Designing a nanobody against a Gp37-like protein

The target is the Virus ReqiPepy6 Gp37-like protein from Bacillales, possibly a single domain of it: MNSFKRESNIIMGRASLSSYYFDYEFDVEYTDEPKKNHAEVTFYNLSSDRINRISRGDPLIINAGYENDVGSCFVGVVYEADTTKEGVDRETTVKAVDGTDQRDKLRVNKTYKEGTRASQIITDLCNIVGLSVGALNLPNDVQYRQGKHEAGTILYRLRLLAEDCGAKFNINKGLAYFRPPGEGDEVRFIFSPERGLVGSPEPFVEEDEDGNEIKGYNVKALLNHRVQADSIIEIKSKNVNGSFRVRKANHSGQTDGDEWYTEMEVVE

The starting nanobody, numbered sequentially like the target and not by an antibody scheme: QVQLVESGGGLVQAGGSLRLSCAASGFTVDDKLMYWYRQAPGKEREWVAAIAKYDDRTEYADSVKGRFTISRDNAKNTVYLQMNSLKPEDTAVYYCYVPLGKYYWGQGTQVTVSA

Modelled complex:
């Protein structure tokens, strides 16, 4: 039986700030789209020395969970830190993205020789943009027999290269993933009313760009660090049972408050 | 009603010691994250020491580490700051603080360290 004592720490630069000694809250957003994921941490009454040590580009890692079950909700780098006052109290808000803080703007103008494979180009572009590859599972590793000219925003070129190979591109915790559509990482955790599921999953229906129906659920759970975009989760509840792919997720927590949840959009 | 009342401040010579007390009411201190802060003239209120949520582990600002000790006495519902080897730089108003969904501060106690 797991403890319900909430536990967290923030790694920021060279410092580790434990929820046992620091008052803060966090918000982390994940998407299965090939764009940066965002995190925000607000620290309450952080010392001037600690505020002054916060630098753009510092690592930011948000670890959260329950006693004996803590893991990373977010791994990235700081791009902004601001301190404001409310009366005598100070609030320091630190914003971070996975990967580099300028990744969306990095451009390439490079020609790859004839015979170069998409996997070679993907690896090179990931290195240039500062992304390590977490998975490179290409259904068809296209060979560009006449070579390939890549010009433009690197993340956009990576998406197109993935599409050429029958794969989808996304970023989680600073790692790039190239996988067949619908493939993901199975979470070793069953969500049920007794195991963190909050309320009942709420159905939704929407249309994709081609007019196809997308069916899924909005799911709320007690904070679970295992969940990120493209996680495969299992739900066992009265009205919803099965395995689902997470396409969007949010982790939110208050070290001294009521918020300690993972909210997910999941699809069959 | 949550209240924090600090006491034990005063004038002391450099190298001396003081013990501050923070008497709490409206909640129990025994498993709460609690702090001491201080505010020197013309400066922002700054973190000094913390005693952890759920147990008695402690953390300190670098400037006071090894000289100050935070503790609590659950029977008296009181948090203490033992200050040793005091320096003129330690001159400030010292505040007890607890985050219970809102900001709860005491009224402060003046500590003055003369050369």
């Amino acid at each position: 039986m797991n403890s319900f004592k909430r536990e967290s720490n923030i790694i920021m630069g060279r410092a580790s700030l434990s929820s046992y000694y620091f008052d803060y809250e966090f918000d982390v957003e994940y998407t299965d789209e090939p764009k940066k994921n965002h995190a925000e941490v607000t620290f309450y009454n952080l010392s001037s020395d600690r505020i002054n040590r916060i630098s753009r580009g510092d690592p930011l890692i948000i670890n959260a969970g329950y006693e004996n079950d803590v893991g990373s909700c977010f791994v990235g780098v700081v791009y902004e830190a601001d301190t404001t006052k409310e009366g005598v109290d100070r609030e320091t808000t630190v914003k971070a993205v996975d990967g580099t803080d300028q990744r969306d703007k990095l451009r390439v103008n490079k020609t790859y020789k004839e015979g170069t494979r998409a996997s070679q180009i993907i690896t090179d572009l990931c290195n240039i943009v500062g992304l390590s590859v977490g998975a490179l599972n290409l259904p068809n590793d296209v060979q560009y027999r006449q070579g390939k000219h890549e010009a433009g925003t690197i993340l956009y070129r990576l998406r197109l290269l993935a599409e050429d190979c029958g794969a989808k591109f996304n970023i989680n915790k600073g790692l790039a993933y190239f996988r067949p559509p619908g493939e993901g990482d199975e979470v070793r955790f069953i969500f049920s009313p007794e195991r963190g599921l909050v309320g009942s999953p709420e159905p939704f229906v929407e249309e994709d760009e081609d007019g196809n129906e997308i069916k899924g659920y909005n799911v709320k759970a007690l904070l679970n660090h295992r969940v990120q975009a493209d996680s495969i989760i299992e739900i066992k509840s009265k009205n919803v049972n099965g395995s689902f792919r997470v396409r969007k997720a949010n982790h939110s927590g208050q070290t001294d408050g009521d918020e300690w949840y993972t909210e997910m959009e999941v699809v069959e | 009603q949550v209240q924090l009342v600090e006491s034990g401040g005063g004038l002391v010579q450099a190298g001396g010691s003081l013990r501050l007390s923070c008497a709490a009411s409206g909640f129990t201190v025994d498993d709460k994250l609690m702090y001491w802060y201080r505010q020197a003239p013309g400066k922002e209120r700054e973190w000094v020491a913390a005693i952890a949520k759920y147990d008695d582990r402690t953390e300190y600002a670098d400037s006071v580490k090894g000289r100050f000790t935070i503790s609590r006495d659950n029977a008296k519902n009181t948090v203490y700051l033992q200050m040793n080897s005091l320096k003129p730089e330690d001159t400030a108003v010292y505040y007890c603080y607890v985050p219970l969904g809102k900001y709860y501060w005491g009224q402060g106690t003046q500590v003055t360290v003369s050369a």

Every structure and binding outcome described here comes from computation, not from measurement.

1. What happens when the binder takes A50F/T58I/Y97K/Y103W, spanning CDR2 and CDR3? Predicted affinity decreases sharply, and the model cannot place the binder reliably. Originally, its Tyr103 packs against target Tyr44 and Asp89 and hydrogen-bonds to Glu91, while the other replaced residues only graze the target. Tryptophan lacks the tyrosine hydroxyl, and the other substitutions add bulk or charge, but their effects cannot be separated.

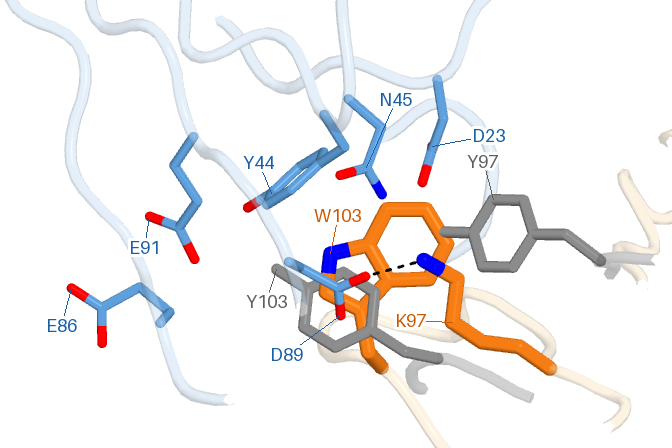
Y103W and Y97K near target Asp23, Tyr44, Asn45, Asp89 and Glu91, with old side chains gray, new ones orange and target residues blue. Dashes in these pictures mark polar contacts in a single prediction; the description keeps to bonds found in a majority of the models.

2. How does L100I in CDR3 fare? It ranks worse than the starting design. Either residue hydrogen-bonds through its backbone to target Asp256, but neighboring Gly101 now loses its own bond to that aspartate. In CDR2, Lys53 and Tyr54 also let go of target Tyr20. Isoleucine branches closer to the backbone than leucine, which may shift the loop in this setting.

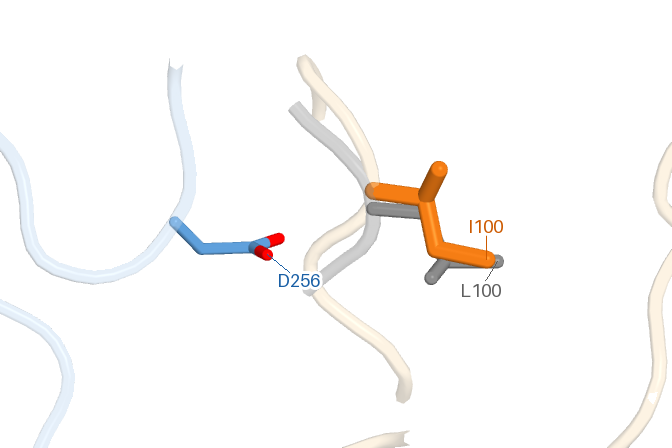
L100I beside target Asp256.

3. What does P99L do in the same loop? Predicted affinity is essentially unchanged, so the starting sequence remains the working design. Proline packs against target Asp23, and the longer leucine also reaches Tyr44 and Asp256. Binder Leu33 and Tyr35 add contacts, but Lys53 and Tyr54 lose theirs with target Tyr20. Gains and losses seem to cancel.

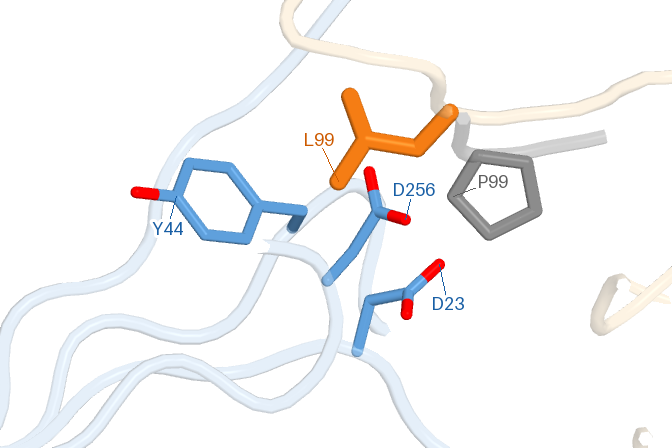
P99L with target Asp23, Tyr44 and Asp256.

4. What follows from Y54R/P99I/G101P/Y103W, in CDR2 and CDR3? The result is a large predicted loss, with no dependable binding arrangement. All the replaced residues contact the target, including Tyr54 at target Tyr20 and Gly101 at target Asp256. Proline has no backbone NH to donate, so it could remove the bond that Gly101 makes, although this design does not isolate that effect.

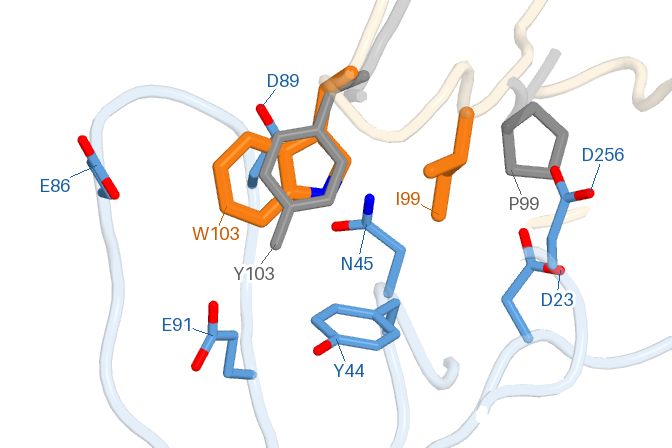
Y103W and P99I near target Asp23, Tyr44, Asp89, Glu91 and Asp256.

5. What is the effect of A52G in CDR2? It is expected to reduce affinity greatly, and the modelled complex becomes uncertain. The alanine rests against Tyr20 and Tyr21 in a target loop. Glycine removes its methyl group and frees the backbone, so the likely cost is poorer packing against these rings, a looser CDR2, or both.

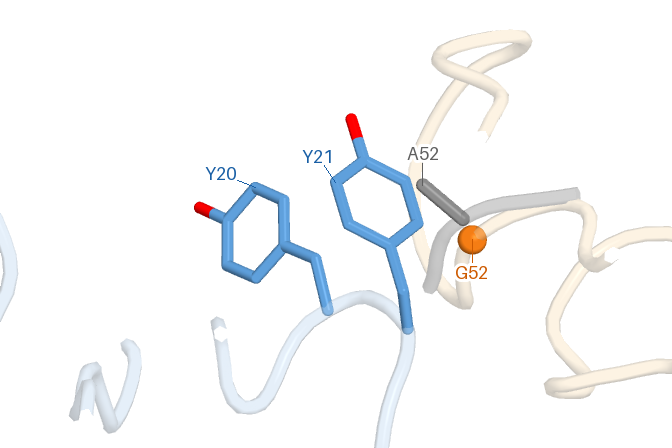
A52G beside target Tyr20 and Tyr21.

6. How does the binder respond to A50D/E59Y/L100V, in CDR2 and CDR3? This design ranks far worse and yields no trustworthy complex. Before the change, binder Ala50 brushes target Tyr21, Glu59 packs against it, and the Leu100 backbone bonds to target Asp256. A new charge and a new ring may both be hard to accommodate near Tyr21, but any of the substitutions could be responsible.

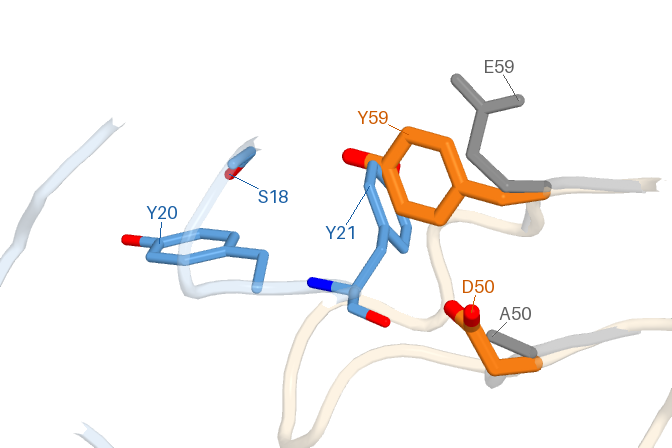
A50D and E59Y near target Ser18, Tyr20 and Tyr21, with the variant laid onto the earlier design's pose.

7. What comes of T58S in CDR2? Predicted affinity increases, and the Ser58 variant becomes the working design. Serine keeps the hydroxyl of threonine and drops its methyl group. Both make only glancing contact with target Tyr21, so the contacts do not explain the gain.

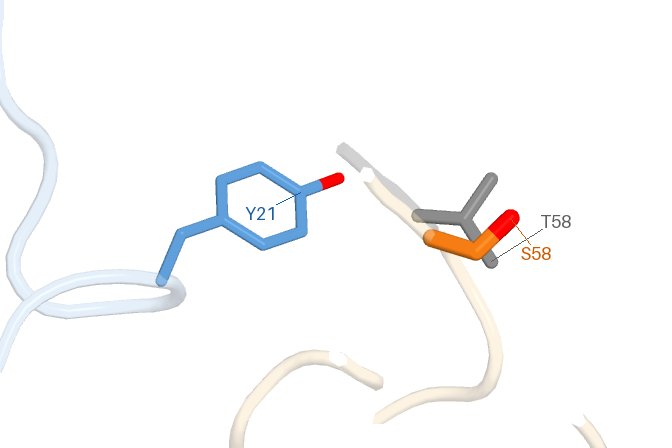
T58S beside target Tyr21.

8. With Ser58 in place, how does P99V in CDR3 compare? It brings a large predicted loss, and the binder's position can no longer be assigned with confidence. In the working design, Pro99 packs against target Asp23 and Asp256. Since leucine was tolerated here earlier, proline itself seems dispensable. The trouble may be valine's branching next to the backbone, a feature shared by the isoleucine in design 4.

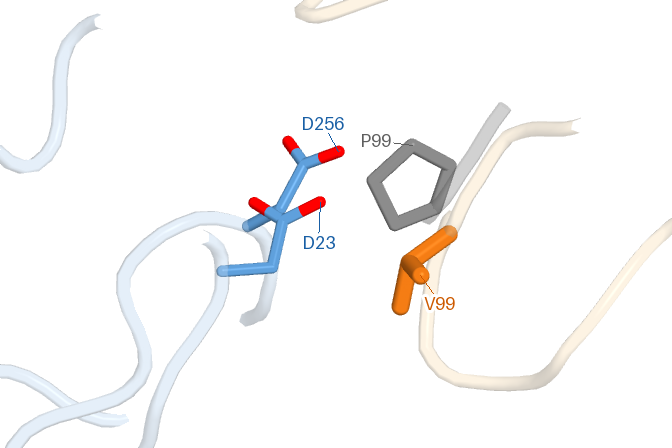
P99V with target Asp23 and Asp256.

9. What does E59Y in CDR2 do alone? Predicted affinity falls steeply, again without a credible docked structure. Binder Glu59 packs against target Tyr21, and a rigid ring may not fit where the flexible, charged side chain does. This substitution could be enough to account for the loss in design 6, though that does not clear its companions.

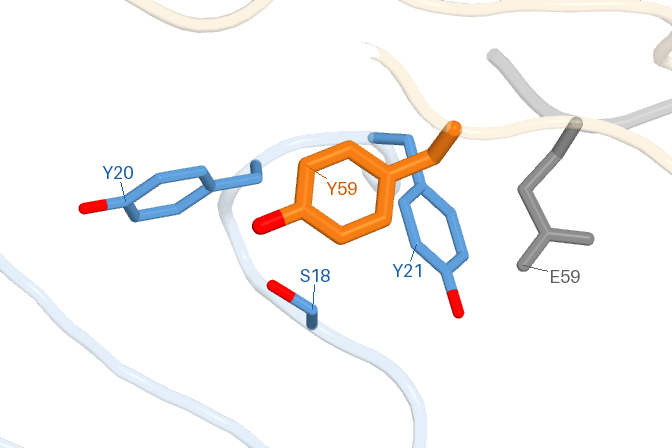
E59Y near target Ser18, Tyr20 and Tyr21.

10. Where does K53H/Y54N/P99N, in CDR2 and CDR3, leave the binder? It ranks far below the working design. Lys53 had hydrogen-bonded to the backbones of target Tyr20 and Thr255, whereas histidine merely grazes target Lys5. Tyr54 had packed against target Lys5 and Tyr20, whereas asparagine finds no lasting contact. Asn99 trades proline's packing for a hydrogen bond to target Asp23, apparently too little to offset the weakened CDR2 contacts.

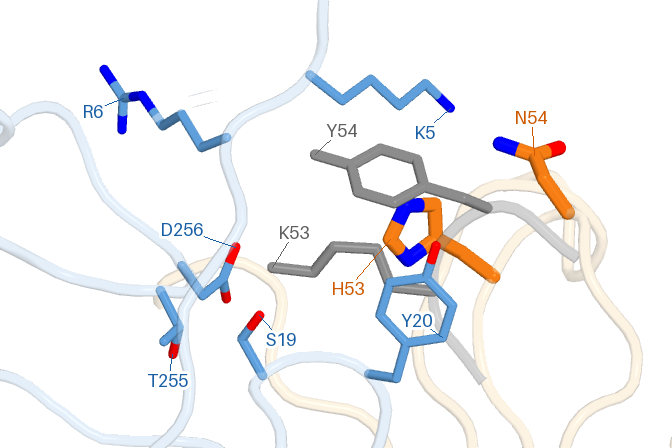
K53H and Y54N near target Lys5, Arg6, Tyr20 and Thr255.

11. How does L33I in CDR1 turn out? It is expected to enhance affinity and is carried forward. Leucine packs against target Tyr21 and Phe22, while isoleucine sits against Tyr20 and Tyr21. Binder Lys32 gains a salt bridge to target Asp256, and Ala50 now packs on target Tyr21. A better fit to this aromatic loop may outweigh the costs: binder Tyr35 and Lys53 lose bonds to the backbones of target Asp23 and Tyr20, respectively, and Lys53 nears the like-charged target Arg6.

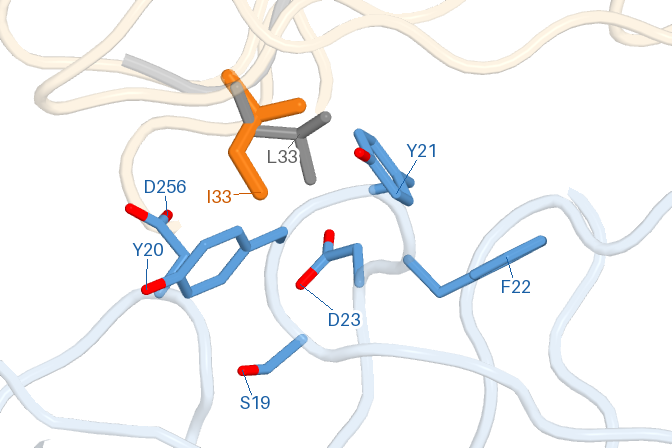
L33I with target Tyr20, Tyr21, Phe22, Asp23 and Asp256.

12. What does D30N/P99F/K102G, in CDR1 and CDR3, bring? The outcome is a predicted gain, and all three substitutions enter the working design. Binder positions 30 and 102 have no steady target contact before or after. Phe99 keeps proline's contact with target Asp23 and exchanges Asp256 for Tyr44. Binder Ile33 reaches target Phe22, and Tyr35 bonds to both the backbone and side chain of target Asp23. Meanwhile, binder Tyr37 stops packing on target Asn45, and Tyr103 loses its bond to target Glu91. Aromatic packing at 99 is a plausible contributor, but it is not tested alone.

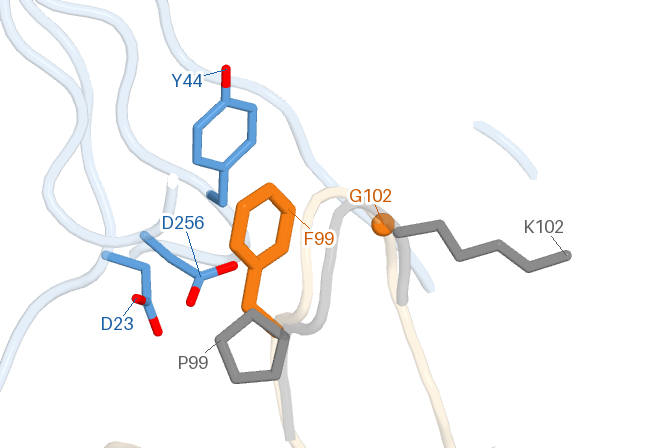
P99F and K102G near target Asp23, Tyr44 and Asp256.

13. What happens with K32Y/S58T/F99H/L100I, spread over all three CDRs? The design ranks better and becomes the working design. Tyr32 packs against target Asp256 in place of lysine's salt bridge. His99 retains the packing on target Asp23 and Tyr44 and adds a hydrogen bond to Asp256, so a polar ring may suit this acidic patch. Binder positions 58 and 100 still only skim the target. L100I and the reversal of T58S look unfavorable from earlier designs, so either their effects depend on context or the other substitutions outweigh them.

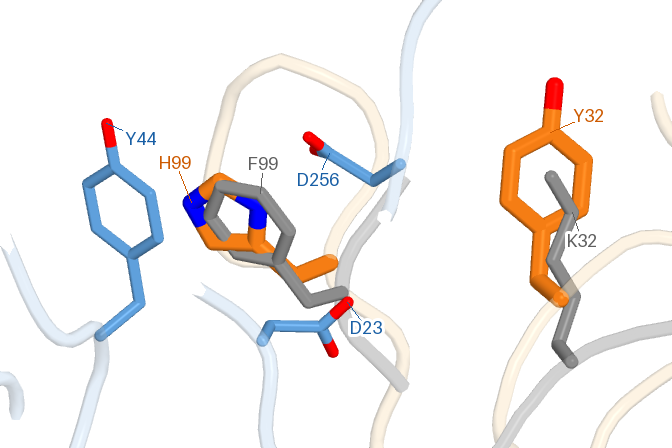
F99H and K32Y with target Asp23, Tyr44 and Asp256.

14. How does R57Y/Y97F/I100R, in CDR2 and CDR3, compare? Predicted affinity decreases greatly. Arg57 packs against target Tyr20 and Tyr21 despite lying near the like-charged Lys5, and tyrosine keeps only the Tyr21 contact. Phe97 still packs on target Asn45 but lacks the hydroxyl needed to hydrogen-bond to it. Arg100, like isoleucine, scarcely reaches target Asp256. Binder Tyr35 also loses both its packing and its hydrogen bond with target Tyr21, so the damage may be spread over several sites.

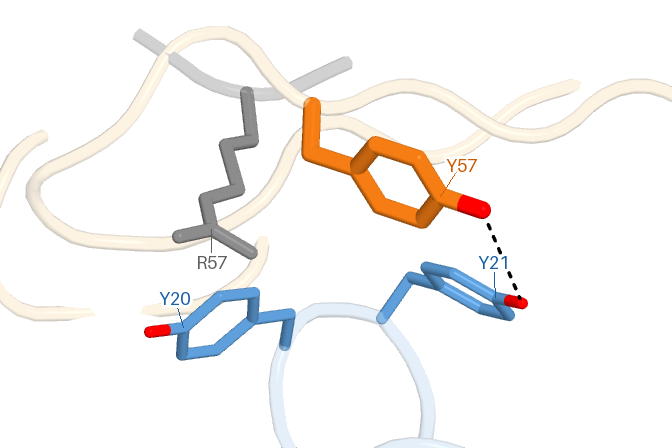
R57Y beside target Tyr20 and Tyr21.

15. What does A52V do in CDR2? It produces a large predicted loss. Alanine here packs against target Tyr20, and valine touches Tyr21 as well. Binder Tyr54 gains contact with target Lys5, but Arg57 comes off target Tyr21. Together with the glycine result, this suggests a space sized for a methyl group, where extra bulk displaces neighbors.

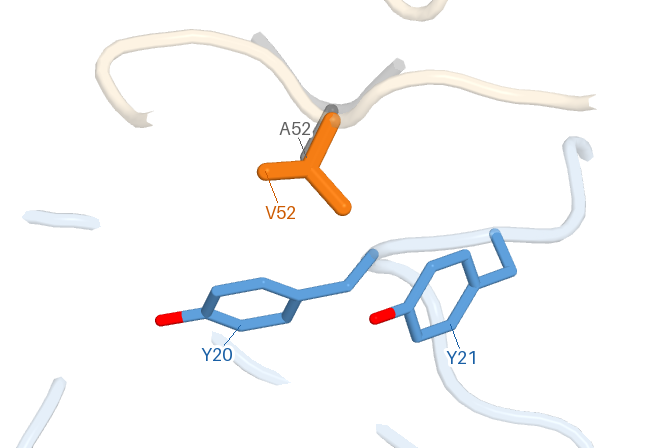
A52V beside target Tyr20 and Tyr21.

16. What is the result of T58E in CDR2? It is expected to reduce affinity. Glutamate, like threonine, makes only marginal contact with target Tyr21. Binder Ala52 gains packing on that ring, but Tyr35 loses its own, along with its bond to the backbone of target Asp23. The effect therefore seems indirect, perhaps arising from a shift in how the binder sits.

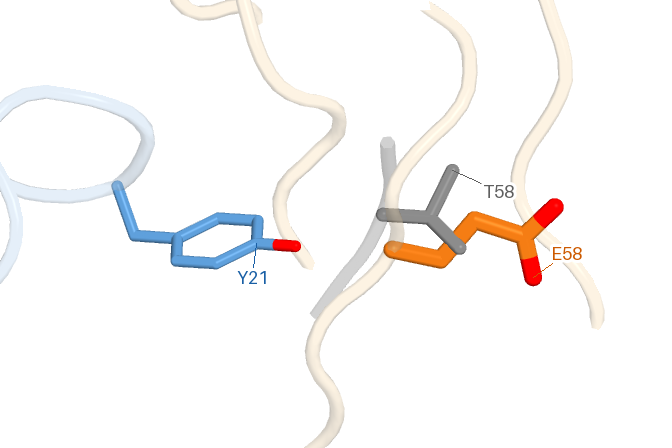
T58E beside target Tyr21.

17. What about T58K at the same position? Predicted affinity stays about level, and the working design keeps Thr58. Lysine also just brushes target Tyr21. Its tolerance suggests that length alone does not explain the glutamate result, though the contacts show no direct reason for a charge preference.

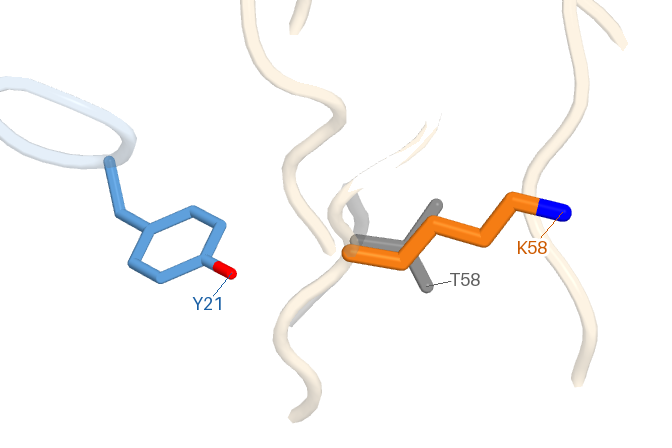
T58K beside target Tyr21.

The best design overall is design 13, which carries D30N/K32Y/L33I/P99H/L100I/K102G relative to the start, with threonine restored at 58. It ranks far better than the starting nanobody, and its interface is predicted with confidence.

Its sequence is: QVQLVESGGGLVQAGGSLRLSCAASGFTVNDYIMYWYRQAPGKEREWVAAIAKYDDRTEYADSVKGRFTISRDNAKNTVYLQMNSLKPEDTAVYYCYVHIGGYYWGQGTQVTVSA

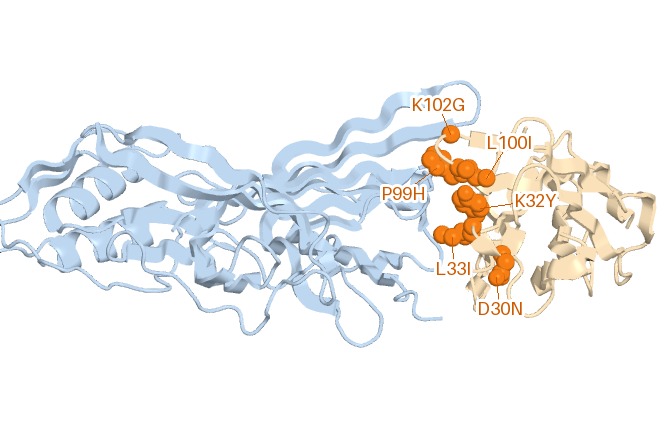
The whole final complex, with the target pale blue, the binder pale orange and side chains that differ from the start as orange spheres.

The predictions favor a close fit around target Tyr20 and Tyr21. On the binder, that means hydrophobic isoleucine at 33, small alanine at 52, and the long, flexible Arg57 and Glu59. Binder Tyr35 supplies both packing on target Tyr21 and hydrogen bonds to Tyr21 and Asp23. Binder Lys53 bonds to the target backbone at Thr255, and Asp55 pairs with target Lys5.

At target Asp23, Tyr44 and Asp256, the favored designs place a ring at binder position 99. The best uses histidine, which both packs and hydrogen-bonds, supported by Tyr32 and the Gly101 backbone. Further along, binder Tyr97 bonds to target Asn45, and Tyr103 packs against target Tyr44, Asn45 and Asp89. The framework completes the interface, although its residues are never varied: Glu44 pairs with target Arg90, Arg45 and Trp105 pack on target Val88, and Trp105 bonds to target Asp89.

The predictions argue against glycine or valine at binder position 52, tyrosine at 59, valine at 99 and, less strongly, glutamate at 58. Substitutions at 53, 54, 57, 97, 101 and 103 appear only in combinations with large predicted losses, so they call for caution, though their individual costs remain unknown.